A nanobody against a YokE-like PH domain-containing protein

The starting design was a 121-residue nanobody that sat with its CDR2 and CDR3 loops against the strands, a loop and a nearby helix of the target, a YokE-like PH domain-containing protein from Paracholeplasma. All structures and binding effects described here came from computation, not measurement.

Target sequence, possibly one domain of the protein: MKFEEQLKQDGFVDERNLWVTAVIKNNAGVWFGAIGAGIASISKTRLISIKGTTVYILKPEKKVLKQVIQFELHELKKFQVKNAFFGIEYSLKIETIDFKEAYNINARKKVLKEMATIINNK

Starting nanobody, numbered sequentially rather than by an antibody scheme: EVQLVESGGGLVQAGGFLRLSCELRGSTFDGYFIAWFRQAPGKEREFVAGMRKRAYYAEFVKGRFTISRDNAKSTVYLQMSSLKPEDTAIYFCARPGGGYVSLLAEDMEYWGRGTQVTVSS

In silico complex, binder last:
């Protein structure tokens, strides 16, 4: 697992190994911030990970993981997981005071549910 | 046209203090993420600190710098303390094209011309 090794080496996960690959679902409309829709990034692939109480959103590029944003678990207003396509794909919505984004997630779905349980049962 | 105007750079001794200012002109100020990046010779620009509703800091800052904003003056401040020689760089103010937050340099549409910070030992 190339991403898993890189996440561990770069310090974006702990022994719980909580990470998923996510694809940005929607760059416009309701989920963008207060001023309106903008163009964030051409690449839509992200890694979402948890280490301790910190959530990282990362952009993978060749052999580097760049931080798009980080925030603490207590800053989350929404971490909402919905099943789609008969369990083949999940939708994830994340919201903080400064960040609002929706993702499609089609791998590591059990880990995604574990992350959601941790965040929403805090 | 949107302009970002940095000021406040200079030469200081290690352990010293500086306050950088970034004034946003030609745009509404409220609601935009404003970020500081820095670039030392031969290195890539790296995120230092930024602010929209809350502040974001690079790991290397570790409480030495504080970002704040004054909406009435359309200005963001970077208060730098405990300065080290490795903080020597050109400091740039930047803003994304829209009202989103990103710590990625490639997501910034507007850049200031930069202000030099030199920290001597």
């Amino acid at each position: 697992m190339k991403f898993e090794e890189q996440l561990k080496q770069d310090g974006f996960v702990d022994e719980r190994n909580l990470w998923v690959t996510a694809v940005i679902k929607n760059n416009a409309g309701v989920w963008f911030g207060a001023i309106g829709a903008g163009i964030a990034s051409i690449s839509k692939t992200r890694l979402i990970s948890i280490k301790g109480t910190t959530v990282y959103i990362l952009k993978p590029e060749k052999k580097v993981l760049k931080q798009v944003i980080q925030f603490e678990l207590h800053e989350l207003k929404k971490f909402q997981v919905k099943n789609a396509f008969f369990g083949i794909e999940y939708s994830l919505k994340i919201e903080t005071i400064d960040f609002k984004e929706a993702y499609n997630i089609n791998a590591r779905k059990k880990v995604l549910k574990e992350m959601a349980t941790i965040i929403n049962n805090k | 046209e949107v302009q970002l105007v940095e000021s406040g750079g200079g030469l200081v001794q290690a352990g010293g203090f500086l306050r950088l200012s970034c004034e946003l002109r030609g745009s509404t100020f409220d609601g935009y993420f404003i970020a500081w990046f820095r670039q030392a010779p031969g290195k890539e620009r790296e995120f230092v600190a930024g602010m929209r509703k809350r502040a974001y800091y690079a790991e290397f800052v570790k409480g030495r710098f504080t970002i704040s904003r004054d909406n009435a003056k359309s200005t963001v401040y970077l208060q730098m303390s405990s300065l080290k020689p490795e903080d020597t760089a050109i400091y740039f103010c930047a803003r994304p094209g829209g009202g989103y937050v990103s710590l990625l340099a490639e997501d910034m549409e507007y850049w200031g011309r930069g202000t030099q910070v030199t920290v001597s030992s």

In CDR2, Arg52, Lys53, Arg54 and Tyr56 gathered around the target's Ile97 and Asp98, with Arg54 also reaching Gln70 and forming a salt bridge to Glu75. In CDR3, Val101 lay against the target's Ile69 and Asp98, and Leu103 made a backbone hydrogen bond with Val68. The binder's Leu104 rested on Lys59, Lys66 and Val68, while its Glu106 paired with both lysines.

Trial 1. L103Y, in CDR3, was predicted to strengthen binding greatly. Leu103 had offered only its backbone hydrogen bond to the target's Val68. Tyrosine kept that bond and also lay against Gln67, Val68 and Ile69. A broad ring can cover more of a strand's surface, which probably helped, although the pose shifted too, so the gain may not have been purely local. This design became the current lead.

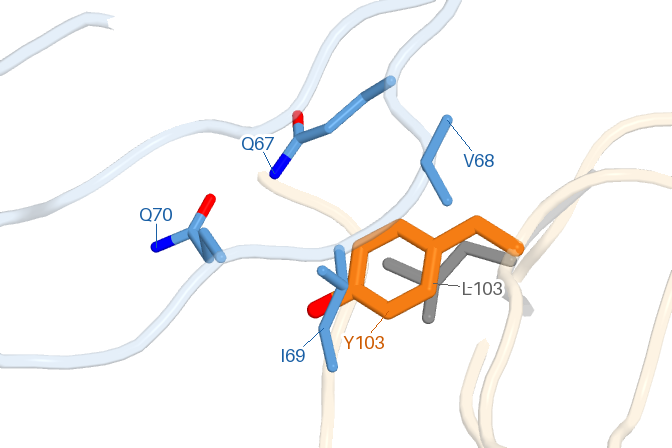
L103Y beside the target's Gln67, Val68, Ile69 and Gln70, with the old side chain gray, the new one orange and target residues blue. Here and below, any dashes link polar atoms that lie close in one sampled model; the text counts only contacts that most of the models share.

Trial 2. The predicted effect of Y100N, in CDR3, was positive. Tyr100 had only grazed the target's Asp98. Asparagine settled against Phe99 and hydrogen-bonded to the Lys100 backbone and to Glu101, while the binder's Val101 gained a backbone hydrogen bond with Asp98. The compact amide seemed to let the loop engage this stretch more closely. The edit joined the current lead.

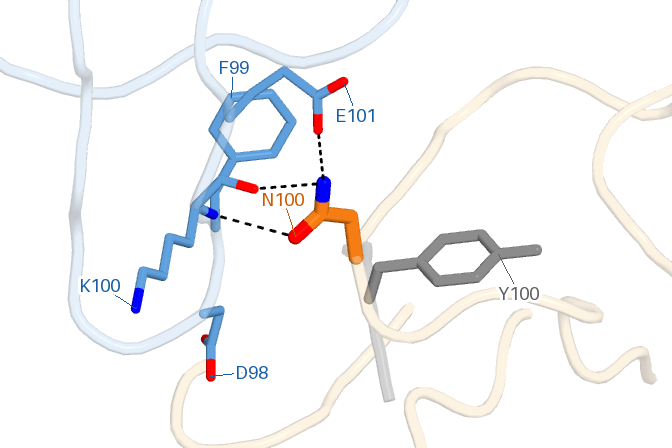
Y100N with the target's Asp98, Phe99, Lys100 and Glu101.

Trial 3. D30E, in CDR1, was predicted to be harmless but brought no gain. Neither aspartate nor the longer glutamate made lasting contact with the target, so the edit had little to act on. The current lead kept Asp30.

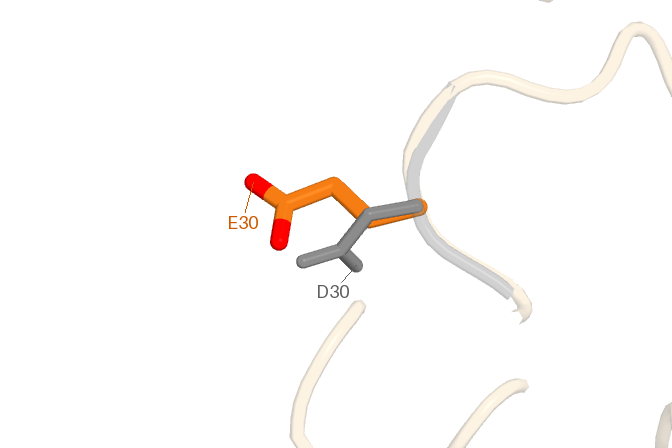
D30E, with the old binder overlaid on the new pose and no target residue near enough to draw.

Trial 4. With K53S, in CDR2, the design was predicted to bind more tightly. Lys53 had leaned on the target's Ile97 and Asp98, hydrogen-bonding to Asp98 through its backbone. Serine kept that bond and the Ile97 contact and added a hydrogen bond to Asp98, although the binder's Arg54 lost its backbone bond to the same residue. A short hydroxyl apparently served this acid better than a long lysine that had formed no salt bridge. Ser53 was carried forward, alongside Asn100 and Tyr103.

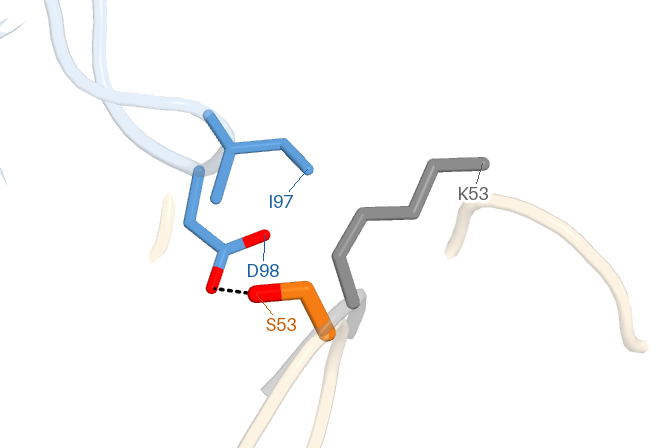
K53S next to the target's Ile97 and Asp98.

Trial 5. S53F, at the same position, ranked lower than the current lead. Phenylalanine touched the target's Ile97 and Asp98 and kept the backbone bond, but had no hydroxyl to offer. The binder's Arg54 regained its backbone bond to Asp98, yet Arg52 lost its salt bridge to Asp98 and the framework's Glu44 lost one to the target's Lys66. These polar losses likely outweighed the added packing, and Ser53 stayed.

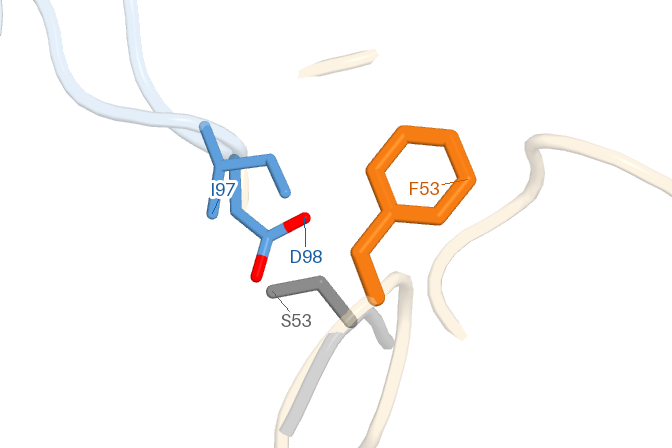
S53F at the target's Ile97 and Asp98.

Trial 6. V101N, in CDR3, was predicted to weaken binding sharply. Valine had lain against both Ile69 and Asp98 of the target. Asparagine preserved the Asp98 contact and backbone hydrogen bond but lost Ile69. A polar amide is a poor partner for isoleucine, which suggested that this hydrophobic contact mattered a great deal. The edit was dropped.

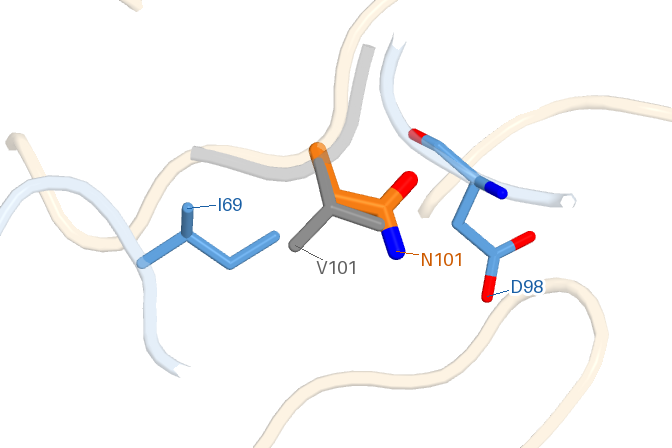
V101N with the target's Ile69 and Asp98.

Trial 7. L104G, in CDR3, was predicted to be harmful. Leucine had rested on the target's Lys66 and Val68, whereas glycine merely brushed Gln67. Removing the side chain probably uncovered the valine and the nonpolar stem of the lysine, and may also have loosened the loop. Leu104 was retained.

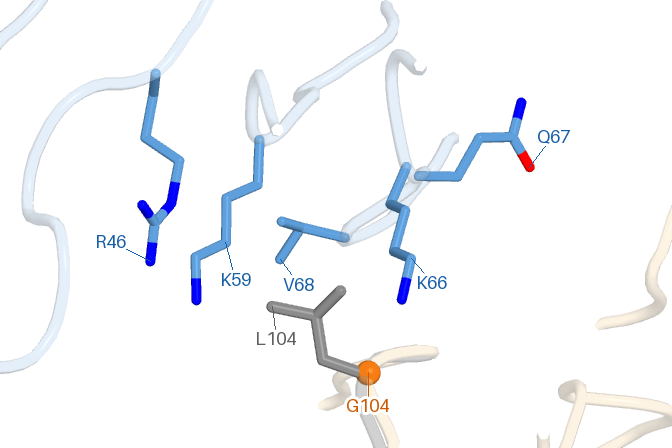
L104G among the target's Arg46, Lys59, Lys66, Gln67 and Val68.

Trial 8. R54I, in CDR2, ranked far lower than the current lead. Arg54 had formed a salt bridge with Glu75 on the target's helix, which a short, uncharged isoleucine cannot do. The variant could not be placed reliably on the target, so its contacts were unknown, but the charge pair plausibly helped fix the binder's orientation. Arg54 stayed.

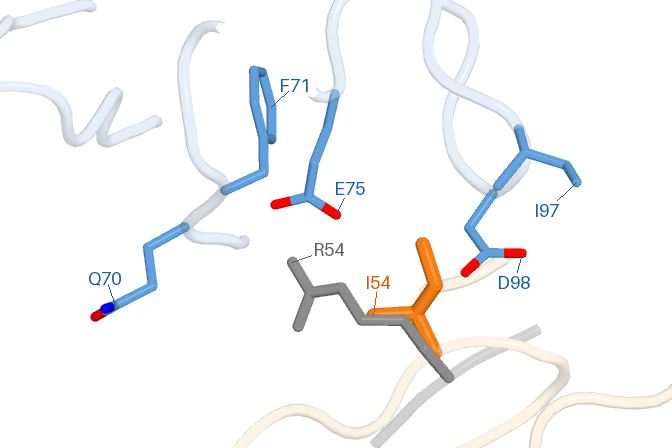
R54I overlaid on the earlier design's pose, near the target's Gln70, Phe71, Glu75, Ile97 and Asp98.

Trial 9. For V101L, in CDR3, the predicted effect was negative. Leucine still met the target's Ile69 and Asp98, but the backbone hydrogen bond with Asp98 disappeared. The longer side chain may have held the backbone away. Taken with V101N, this suggested that the position needed to be both nonpolar and compact. The current lead kept valine.

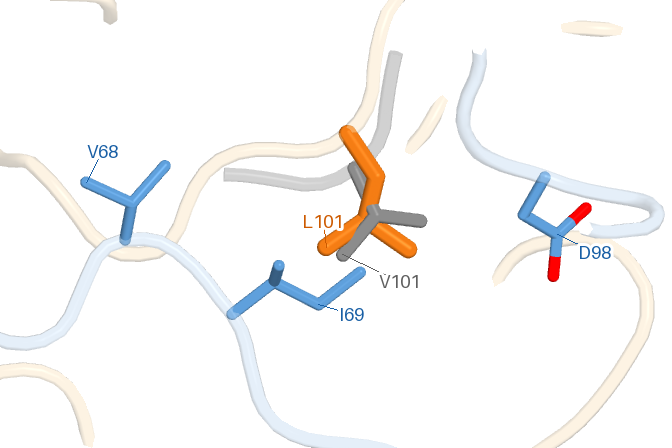
V101L beside the target's Val68, Ile69 and Asp98.

Trial 10. The design carrying S102M, in CDR3, was predicted to bind more weakly. Serine had only skimmed the target's Val68, while methionine reached Phe99. The binder's Leu104 gained contact with Gln67, but its Tyr56 lost contact with Ile69. Making room for a long side chain may have disturbed the fit around Ile69, though the contacts did not settle the cause. The edit was set aside.

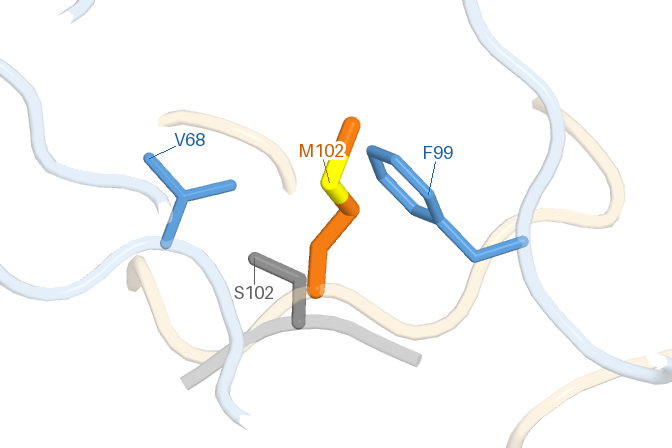
S102M with the target's Val68 and Phe99.

Trial 11. R54F, in CDR2, was predicted to be very harmful. As with isoleucine, no dependable placement on the target emerged. Phenylalanine supplied bulk but no positive charge for the target's Glu75, strengthening the inference that arginine's value lay in its salt bridge. Arg54 was again kept.

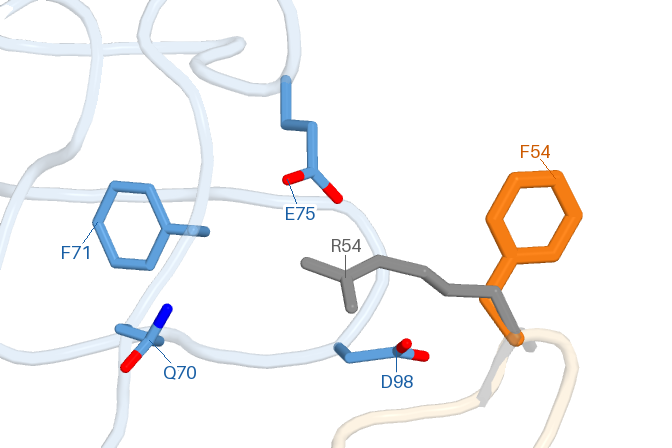
R54F overlaid on the earlier design's pose, near the target's Gln70, Phe71, Glu75 and Asp98.

Trial 12. G99A, in CDR3, ranked about level with the current lead. Glycine and alanine each made only glancing contact with the target's Asp98. The added methyl group seemed to fit without finding a partner, and it was not carried forward.

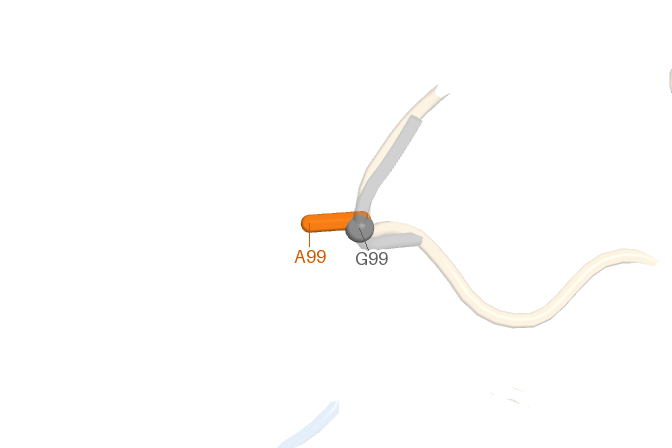
G99A, with no target residue close enough to be drawn.

Trial 13. The predicted effect of E106I, in CDR3, was neutral. Glu106 had formed a salt bridge with the target's Lys59 while sitting near the like-charged Glu61. Isoleucine gave up both the attraction and the repulsion, and hardly reached Lys59. The two changes may have cancelled, or the pairing may have been worth little. Glu106 remained.

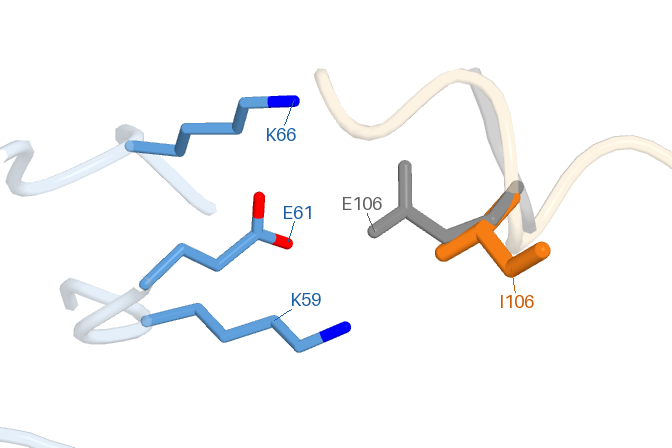
E106I near the target's Lys59, Glu61 and Lys66.

Trial 14. S102T, in CDR3, was predicted to leave binding essentially unchanged. Threonine, like serine, touched the target's Val68 only lightly. Compared with methionine, this suggested that the site accepted a small increase in size more readily than a long chain. The current lead kept Ser102.

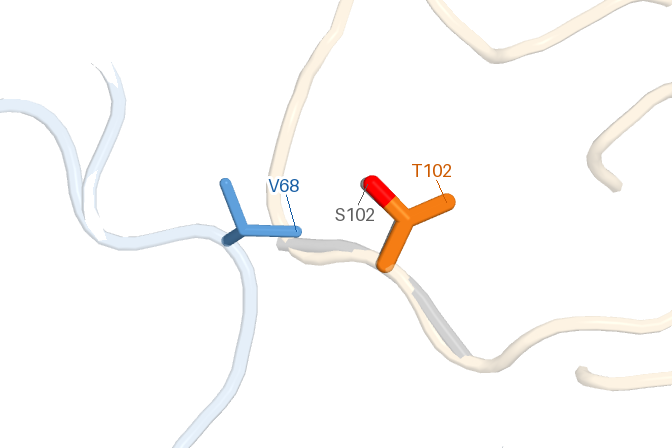
S102T beside the target's Val68.

Trial 15. With Y103D, in CDR3, the design ranked much lower. Tyrosine had covered the target's Gln67, Val68 and Ile69, and the aspartate variant's position on the target was too uncertain to interpret. A short, charged side chain would probably cover little of this partly hydrophobic strand and be costly to bury. Of the residues seen here, the aromatic one fared best, and it stayed.

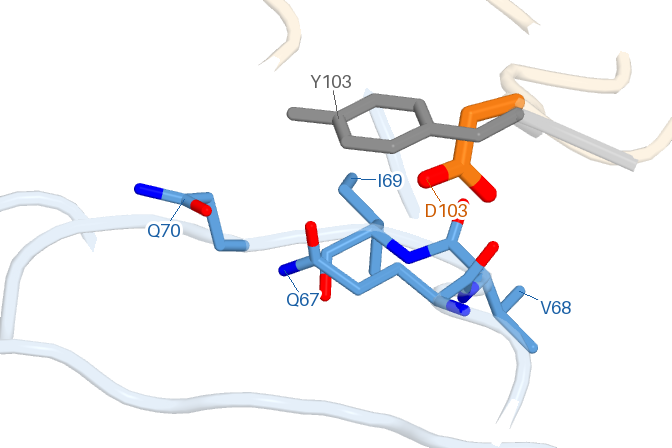
Y103D overlaid on the earlier design's pose, by the target's Gln67, Val68, Ile69 and Gln70.

Trial 16. Y56F, in CDR2, was predicted to be harmless, though no improvement. Phenylalanine kept tyrosine's contacts with the target's Ile69 and Asp98 and lost only the hydrogen bond to Asp98. The hydroxyl thus appeared dispensable, perhaps because the acid had other polar partners. Tyr56 remained in the current lead.

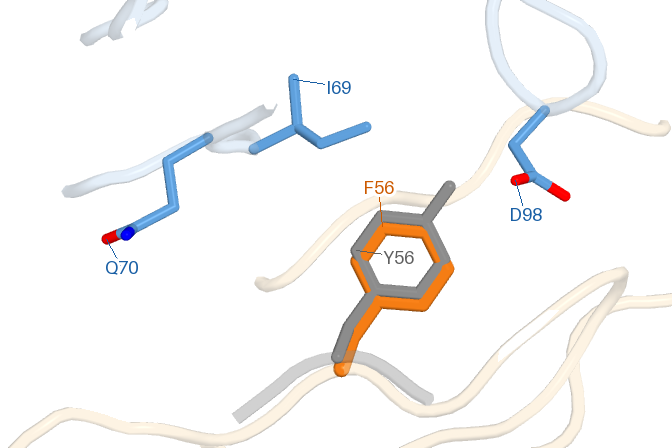
Y56F with the target's Ile69, Gln70 and Asp98.

Trial 17. L104V, in CDR3, was predicted to weaken binding. Valine still touched the target's Val68 but no longer reached Lys66. Together with the glycine result, this implied that the site needed enough length to span both residues. Leucine was kept.

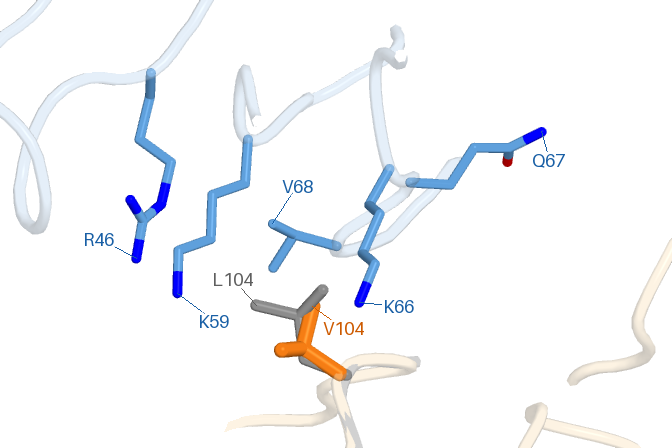
L104V among the target's Arg46, Lys59, Lys66, Gln67 and Val68.

Trial 18. G99T, in CDR3, ranked neither clearly higher nor lower. Threonine stayed on the fringe of the target's Asp98, as glycine and alanine had, and its hydroxyl gained no bond to the target. The edit was not adopted.

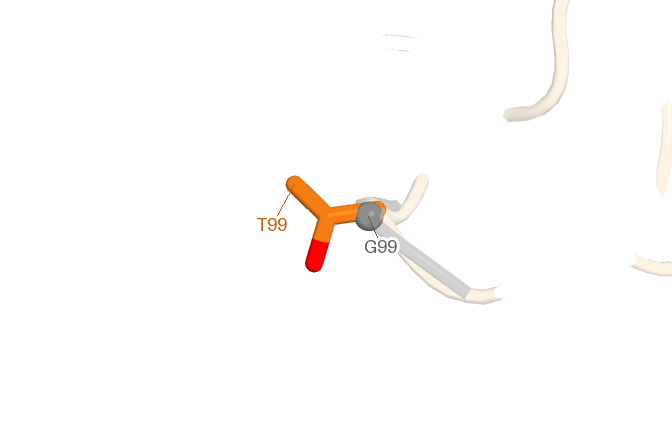
G99T, with no target residue near enough to show.

The best design overall was the one reached in trial 4, combining L103Y, Y100N and K53S. It ranked far higher than the start, and its interface was predicted with confidence.

Final nanobody: EVQLVESGGGLVQAGGFLRLSCELRGSTFDGYFIAWFRQAPGKEREFVAGMRSRAYYAEFVKGRFTISRDNAKSTVYLQMSSLKPEDTAIYFCARPGGGNVSYLAEDMEYWGRGTQVTVSS

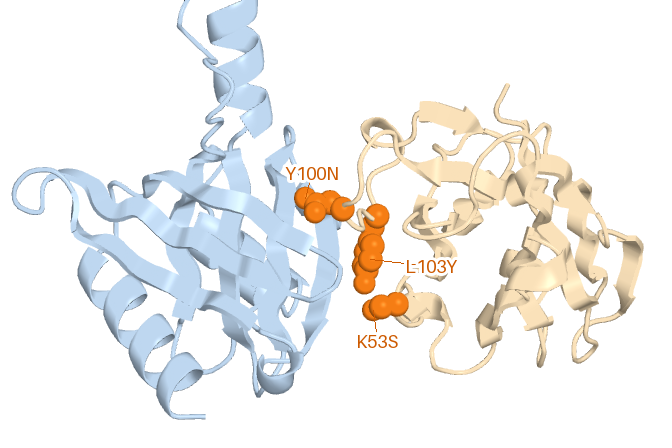
The whole final complex, with the target pale blue, the binder pale orange and the side chains that differ from the start as orange spheres.

On this target, the predictions favored nonpolar cover for the strand from Lys66 to Ile69. On the binder, that meant an aromatic tyrosine at 103, a leucine at 104 long enough to reach Lys66, and a compact valine at 101 that met Ile69 while keeping its backbone bond to Asp98. Either tyrosine or phenylalanine served at 56.

Around the target's Ile97 to Lys100, the predictions favored small hydrogen-bonding side chains, namely the binder's Ser53 and Asn100. They strongly favored keeping Arg54 opposite the target's Glu75. The binder's Arg52 and Glu44 also formed salt bridges, with Asp98 and Lys66 respectively, but were never edited themselves.

The changes to avoid, by these predictions, were hydrophobic replacements at binder position 54, a polar or longer residue at 101, an acid at 103, a shorter residue at 104, and bulk at 53 or 102. The edits tried at 30, 99 and 106 made little difference.